The target is a bacterial holo-[acyl-carrier-protein] synthase, the enzyme that attaches the phosphopantetheine arm to acyl carrier protein. The site is mostly helical, with a short stretch of strand and a loop, and it mixes aromatic side chains with charged ones.

Target sequence: MIIAIGIDLIEISRIEEVFSRQGERFARRVFTDAEVEYCEARASRFASYAARFAAKEAAMKALGTGWADGIAWRDIEVVRDERGTPSLELRGRALARLAEVGASKAHLSLTHSNDLAMAQVILEA

The binder is a nanobody that starts as: QVQLQESGGGLVQAGGSLRLSCAVSGIILIIDFTYWYRQAPGKQRELVAIINIIGRTIYADSAKGRFTISRDNTKNTVYLQMDNLKPEDTAVYYCNALLGRRRYWGQGTQVTVSS

Numbering runs sequentially along each chain and follows no antibody scheme. All structures and binding outcomes here are predictions from modeling, not measurements. Mutations are always in the binder, and each variant is built on the current lead, initially the starting design.

We begin in CDR1 with D32M. The aspartate lies against the target's R29 and W73 and forms a salt bridge with that arginine. It seems from the model that D32M binds far less strongly than the current lead. No reliable binding geometry emerges. Methionine can pack but cannot pair with a charge, so the salt bridge is probably what is missed.

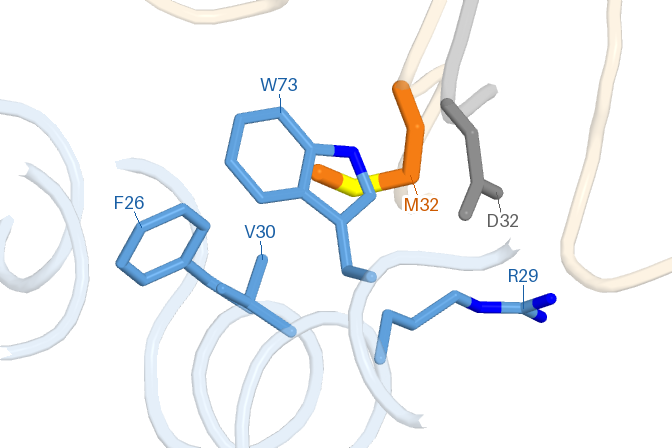
D32M, with the old side chain in gray, the new one in orange and target residues F26, R29, V30 and W73 in blue. Throughout, dashed lines are the polar contacts of just the one model drawn; only those that persist from model to model count as bonds in the text.

I50A/R56F alters CDR2. I50 rests on the target's W67, while R56 forms salt bridges with target D8 and E57, hydrogen bonds to the L9 backbone and lies against I10 and W67. All told, this variant is predicted to bind much more weakly, and its placement is uncertain. Removing the partner of the acidic pair is a likely cause, though the smaller alanine may contribute.

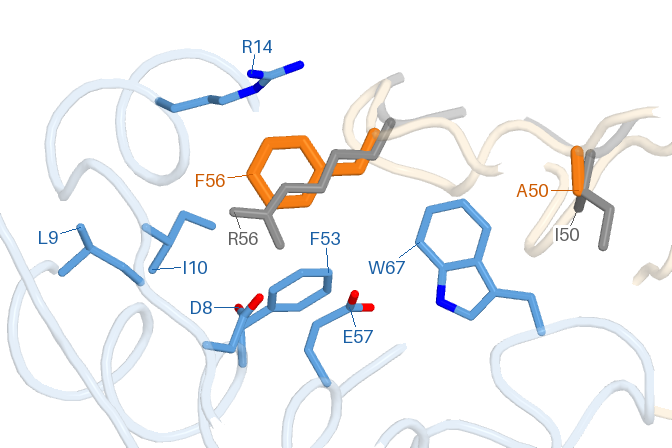
I50A/R56F near target D8, I10, E57 and W67.

Y35D replaces a tyrosine that hydrogen bonds to the backbone of the target's W67. The mutation appears strongly unfavorable to predicted binding. D35 makes no lasting contact, presumably because it is too short, and the interface shifts. Binder R103 picks up the W67 backbone, but R56 loses its packing on W67 and L98 leaves target G70.

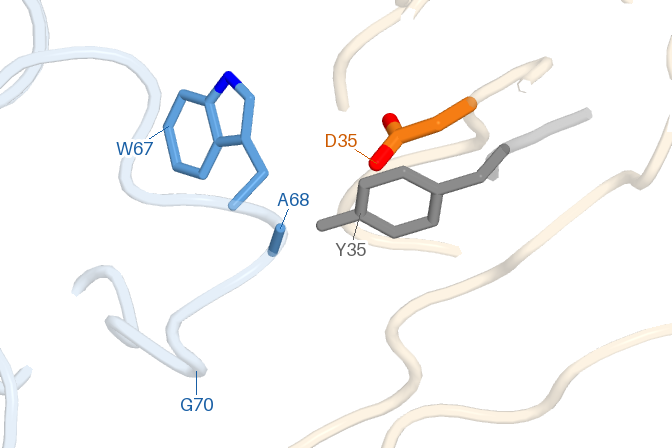
Y35D beside target W67, A68 and G70.

In CDR3, R101K changes an arginine paired with the target's D75. Under this variant, the interaction is expected to be essentially unaffected, and the lead stays. The lysine holds no steady contact, which suggests that this salt bridge contributes little.

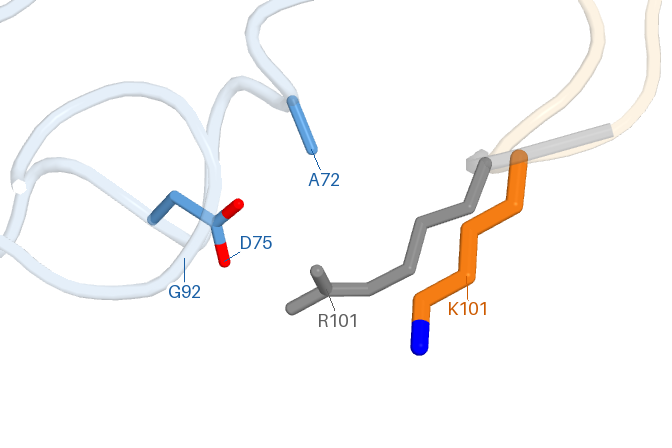
R101K near target A72 and D75.

L29Q/Y35K/T57L combines a change at the tyrosine with changes at L29, which grazes target R25 and R29, and T57, which grazes W67. It seems to bind less strongly than the current lead in the model. K35 keeps the backbone hydrogen bond and lies against W67, Q29 only brushes R25, and L57 makes no lasting contact. Binder D32 and N52 lose packing on target W73 and W67, respectively, but the decline cannot be assigned to one mutation.

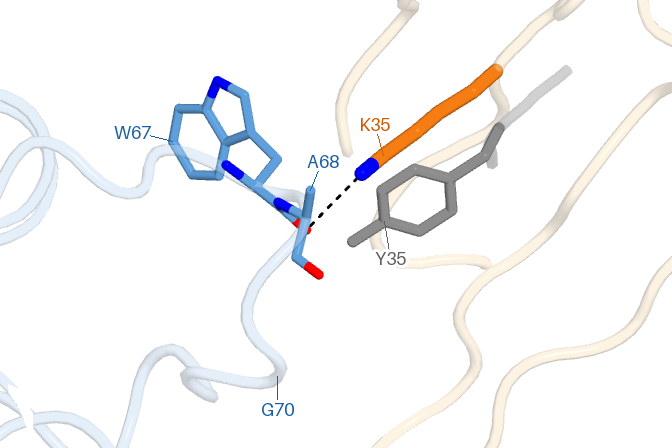
Y35K beside target W67, A68 and G70.

Next is I53S/R56Q/G100W. I53 nestles among the target's F26, R29, V30, F53 and W73, R56 holds the acidic pair, and G100 skims target R29 and A72. Altogether, predicted binding is much weaker, with no dependable pose. Serine would underfill the hydrophobic pocket, glutamine lacks the charge and tryptophan adds bulk, so any of them could be responsible.

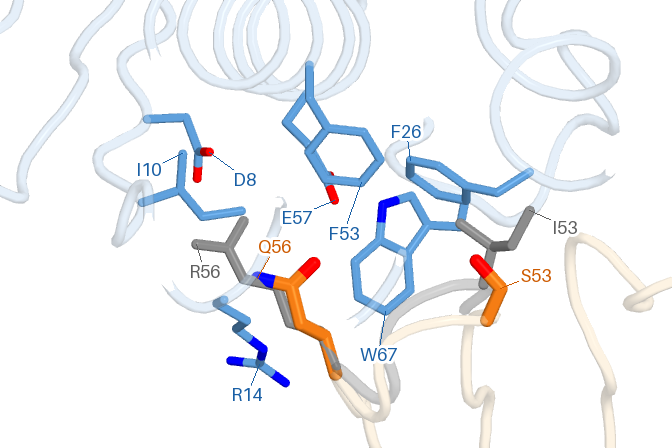
I53S and R56Q, laid onto the earlier design's pose, with target D8, F26, F53 and E57.

G100D changes that glycine alone, at its glancing contact with target R29 and A72. Placed in the current lead, it seems favorable to predicted binding and is carried forward. The aspartate only brushes R29 in this model, so the gain may come from general attraction between opposite charges.

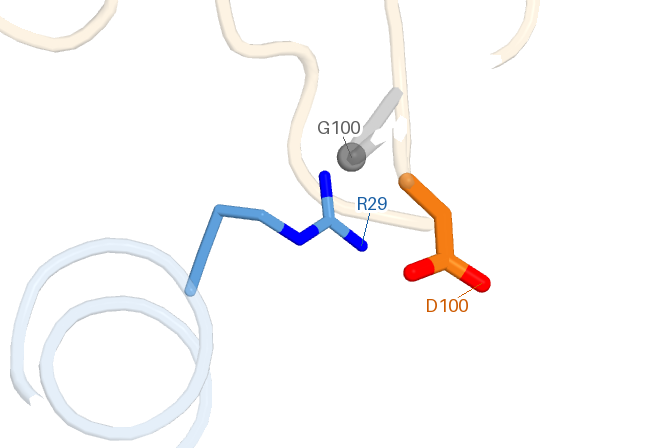
G100D next to target R29.

T57N/L99M changes residues that lightly touch the target's W67 and R29, respectively. The interaction is predicted to be about the same, so neither mutation is kept. The new side chains make the same faint contacts, as might be expected at the rim, although binder I30 stops packing on R29.

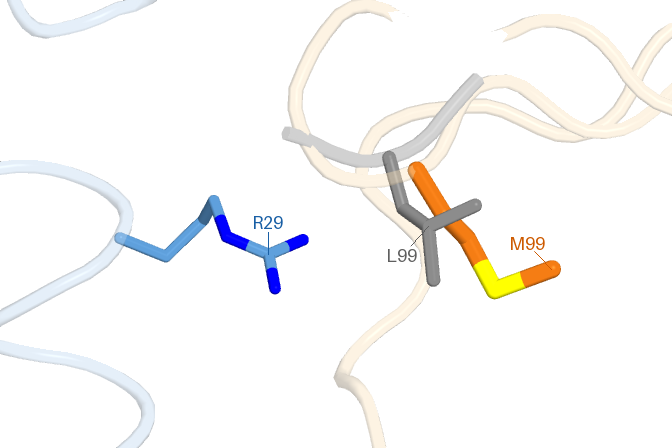
L99M next to target R29.

In L29N/I53R/R103Y, L29 has no steady partner at this stage, I53 fills the hydrophobic pocket, and R103 hydrogen bonds to the backbone of target A68. This variant seems to bind far less strongly than the current lead, and the model cannot place it with confidence. I suspect R53, which would put a positive charge among aromatic rings and beside the target's R29, but it is not tested alone.

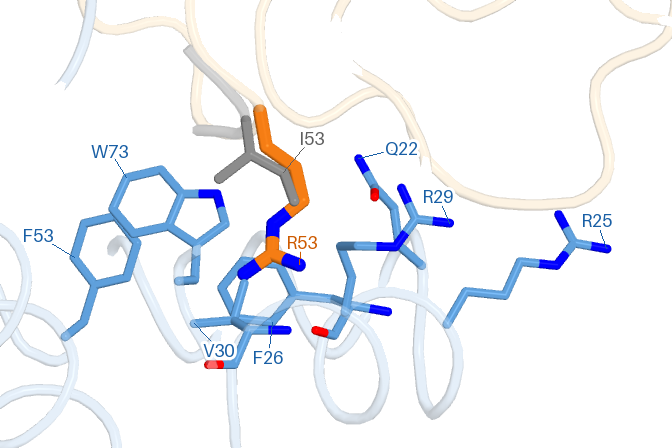
I53R, laid onto the earlier design's pose, among target F26, R29, V30, F53 and W73.

T34N/L98F pairs a threonine that has no regular target contact with a leucine resting on the target's G70. All told, it is predicted to bind more strongly, and it becomes the current lead. N34 stays out of contact and F98 still covers G70. A flat ring may suit the exposed backbone of a glycine, though N34 could also help by shaping the binder.

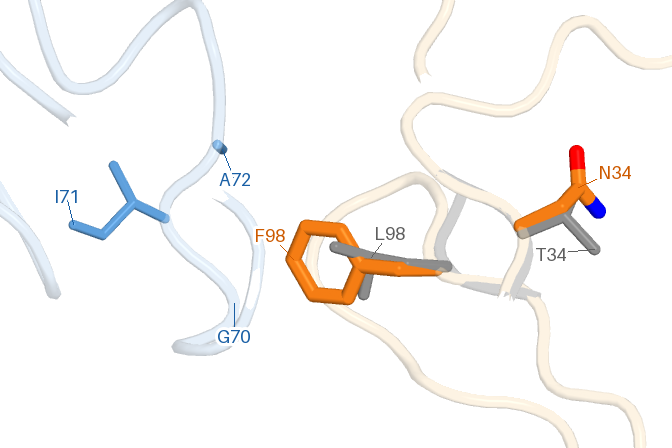
T34N/L98F with target G70, I71 and A72.

I53M/R56F returns to the pocket isoleucine and the arginine between target D8 and E57. Together the mutations appear strongly unfavorable to modeled binding. M53 retains most of the pocket but loses target R29. F56 lies against target I10 and R14, without the salt bridges or the hydrogen bond to L9. That polar loss is the likelier explanation, since a ring cannot satisfy the acids.

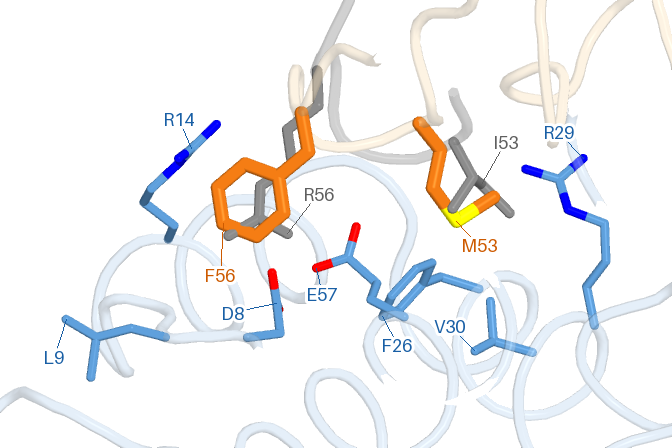
I53M/R56F with target D8, F26, R29, V30 and E57.

Y35V/I53L/G55P changes the tyrosine bonded to target W67, the pocket isoleucine and a glycine that skims target R14. Under this variant, the predicted interaction is heavily disfavored. V35 loses contact, and L53 packs only on target F26 and V30. P55 gains a backbone hydrogen bond to R14, but its rigidity may reshape the turn, and neighboring I54 leaves target V18.

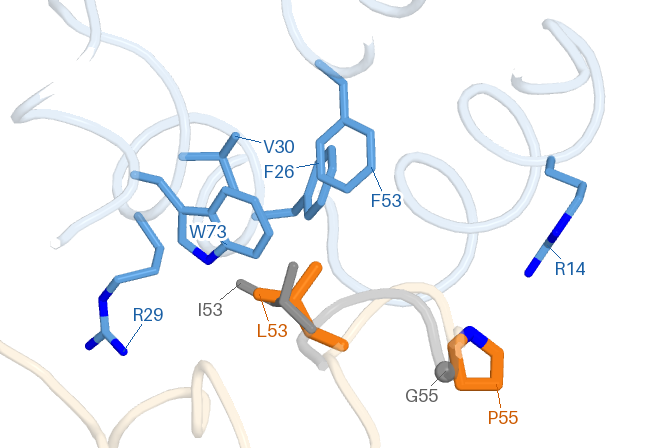
I53L and G55P with target R14, F26, V30, F53 and W73.

I54F enlarges a residue that packs against the target's V18, F26 and F53 and hydrogen bonds through its backbone to R14. It seems to bind far less strongly than the current lead in the model. Yet the ring keeps those contacts and adds packing on target I10, R14 and I15. Meanwhile, binder I30 loses packing on target F26 and R29, and I53 loses R29. The extra bulk may be unseating its neighbors, so touching more of the target need not mean a better fit.

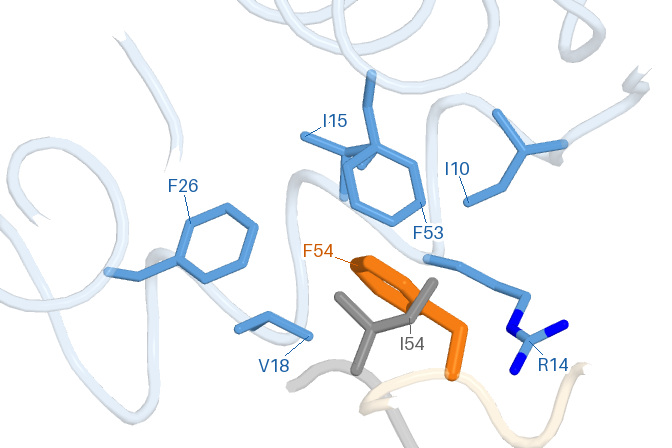
I54F among target I10, R14, I15, V18, F26 and F53.

Now consider L29S/I30L/R103H. L29 has no steady contact, I30 lies on target Q22, R25, F26 and R29, and R103 bonds to the A68 backbone. Overall, the variant is predicted to bind more strongly, and all three mutations are carried forward. S29 hydrogen bonds to the target's R29. L30 keeps the backbone hydrogen bond that I30 made to that arginine and packs on Q22, R25 and F26. H103 bonds to the target's D69 backbone, and binder Y35 settles against W67 and A68. The serine's new bond is a plausible benefit, but the credit belongs to the set.

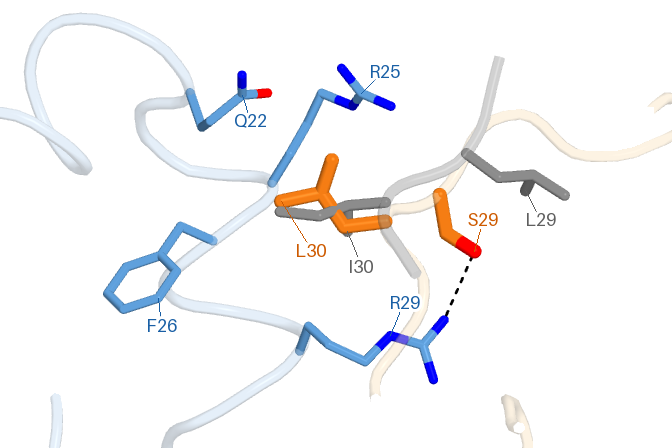
L29S and I30L with target Q22, R25, F26 and R29.

D32G/R56G strips away the side chains paired with target R29 and with D8 and E57. The combination seems highly unfavorable to predicted binding, and no convincing complex forms. Besides removing the charges, the glycines may loosen both loops.

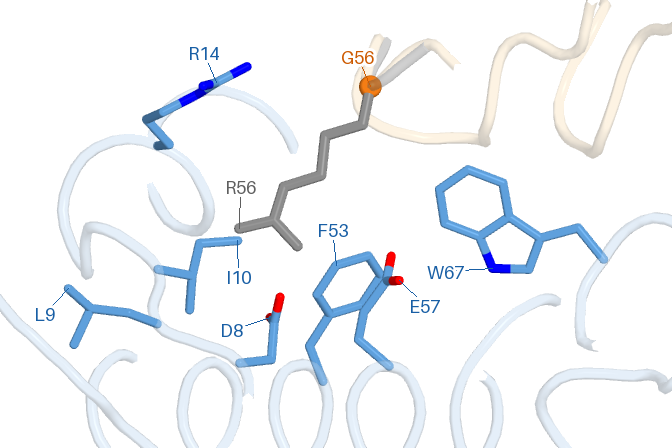
R56G near target D8, L9, I10 and E57.

N52K/R56W/L99E changes an asparagine that hydrogen bonds to target E57 and touches W67 and W73, along with R56 at the acidic pair and L99 at the edge of target R29. The interaction is expected to be strongly disfavored. K52 does form a salt bridge with E57, but W56 packs only on I10. E99 pairs with R29, while binder D100 loses the salt bridge it has by now formed there. The new ion pairs apparently just stand in for old ones and leave target D8 unpaired.

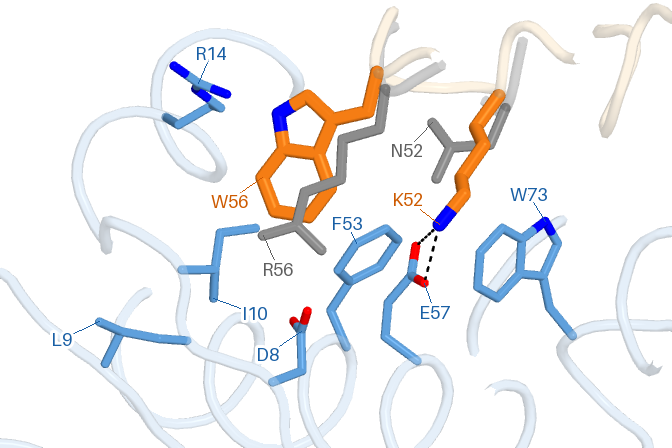
N52K and R56W with target D8, I10, E57 and W73.

L30F replaces the leucine lying across the target's Q22, R25 and F26. In the model it seems to bind less strongly than the current lead. F30 keeps the backbone hydrogen bond and packs on R25 and R29, but gives up Q22 and F26, and binder D32 loses packing on R29. The ring probably fits this patch less well than a branched aliphatic chain.

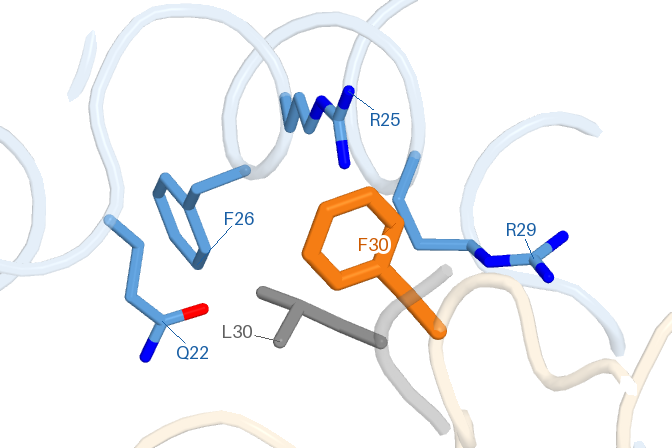
L30F with target Q22, R25, F26 and R29.

I28W/D32L changes an isoleucine whose backbone bonds to target R25 and the aspartate paired with R29. All told, predicted binding is much weaker, and the pose is unresolved. Leucine resembles aspartate in shape but has no charge, which fits the D32M result, although the tryptophan may also interfere.

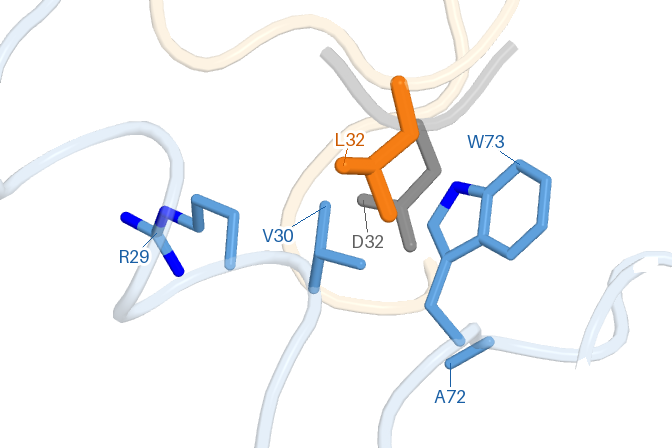
D32L near target R29, V30, A72 and W73.

D32I/D100R replaces both aspartates that form salt bridges with the target's R29. In the current lead, this appears strongly unfavorable to modeled binding, and no trustworthy pose is found. The target arginine would lose its acidic partners and face another positive charge.

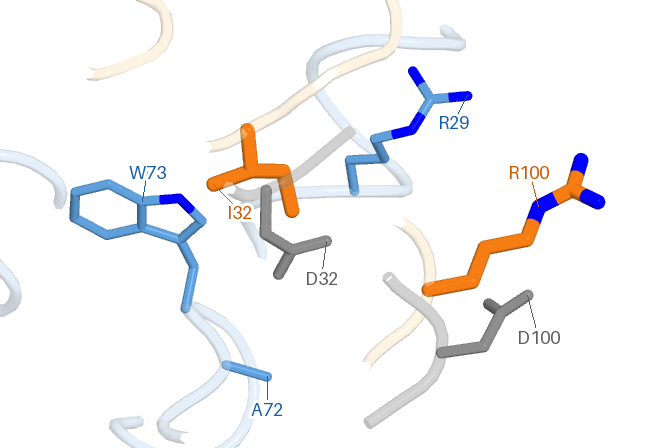
D32I/D100R near target R29, A72 and W73.

The best design overall carries L29S/I30L/T34N/L98F/G100D/R103H. It is predicted to bind far more strongly than the starting design, with a confidently modeled interface.

Final sequence: QVQLQESGGGLVQAGGSLRLSCAVSGIISLIDFNYWYRQAPGKQRELVAIINIIGRTIYADSAKGRFTISRDNTKNTVYLQMDNLKPEDTAVYYCNAFLDRRHYWGQGTQVTVSS

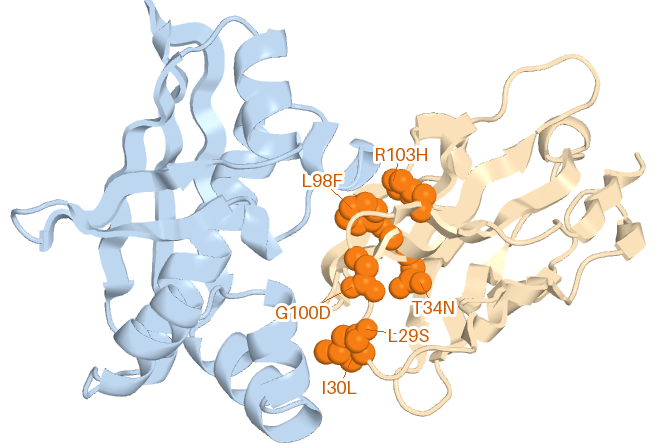
The final complex, with the target in pale blue, the binder in pale orange and side chains that differ from the start as orange spheres.

For this target, the predictions favor a snug hydrophobic center flanked by matched charges. Isoleucines at binder positions 53 and 54 fit around the target's F26 and F53, with leucine at 30 alongside. Binder F33, Y35, I50 and I58 gather around the target's W67, and position 35 seems to need a side chain able to hydrogen bond to its backbone. On one flank, the target's R29 is best met by binder D32 and D100, with S29 adding a hydrogen bond. On the other, target D8 and E57 call for arginine at 56, supported by N52, although R56 is only ever changed together with other residues. Phenylalanine at 98 suits the target's loop from G70 to A72, while positions 57, 99 and 101 tolerate the modest substitutions tried. The predictions argue against removing the charge at 32 or 56, shortening the side chain at 35, putting polar residues at 53 or placing aromatic rings at 30 or 54.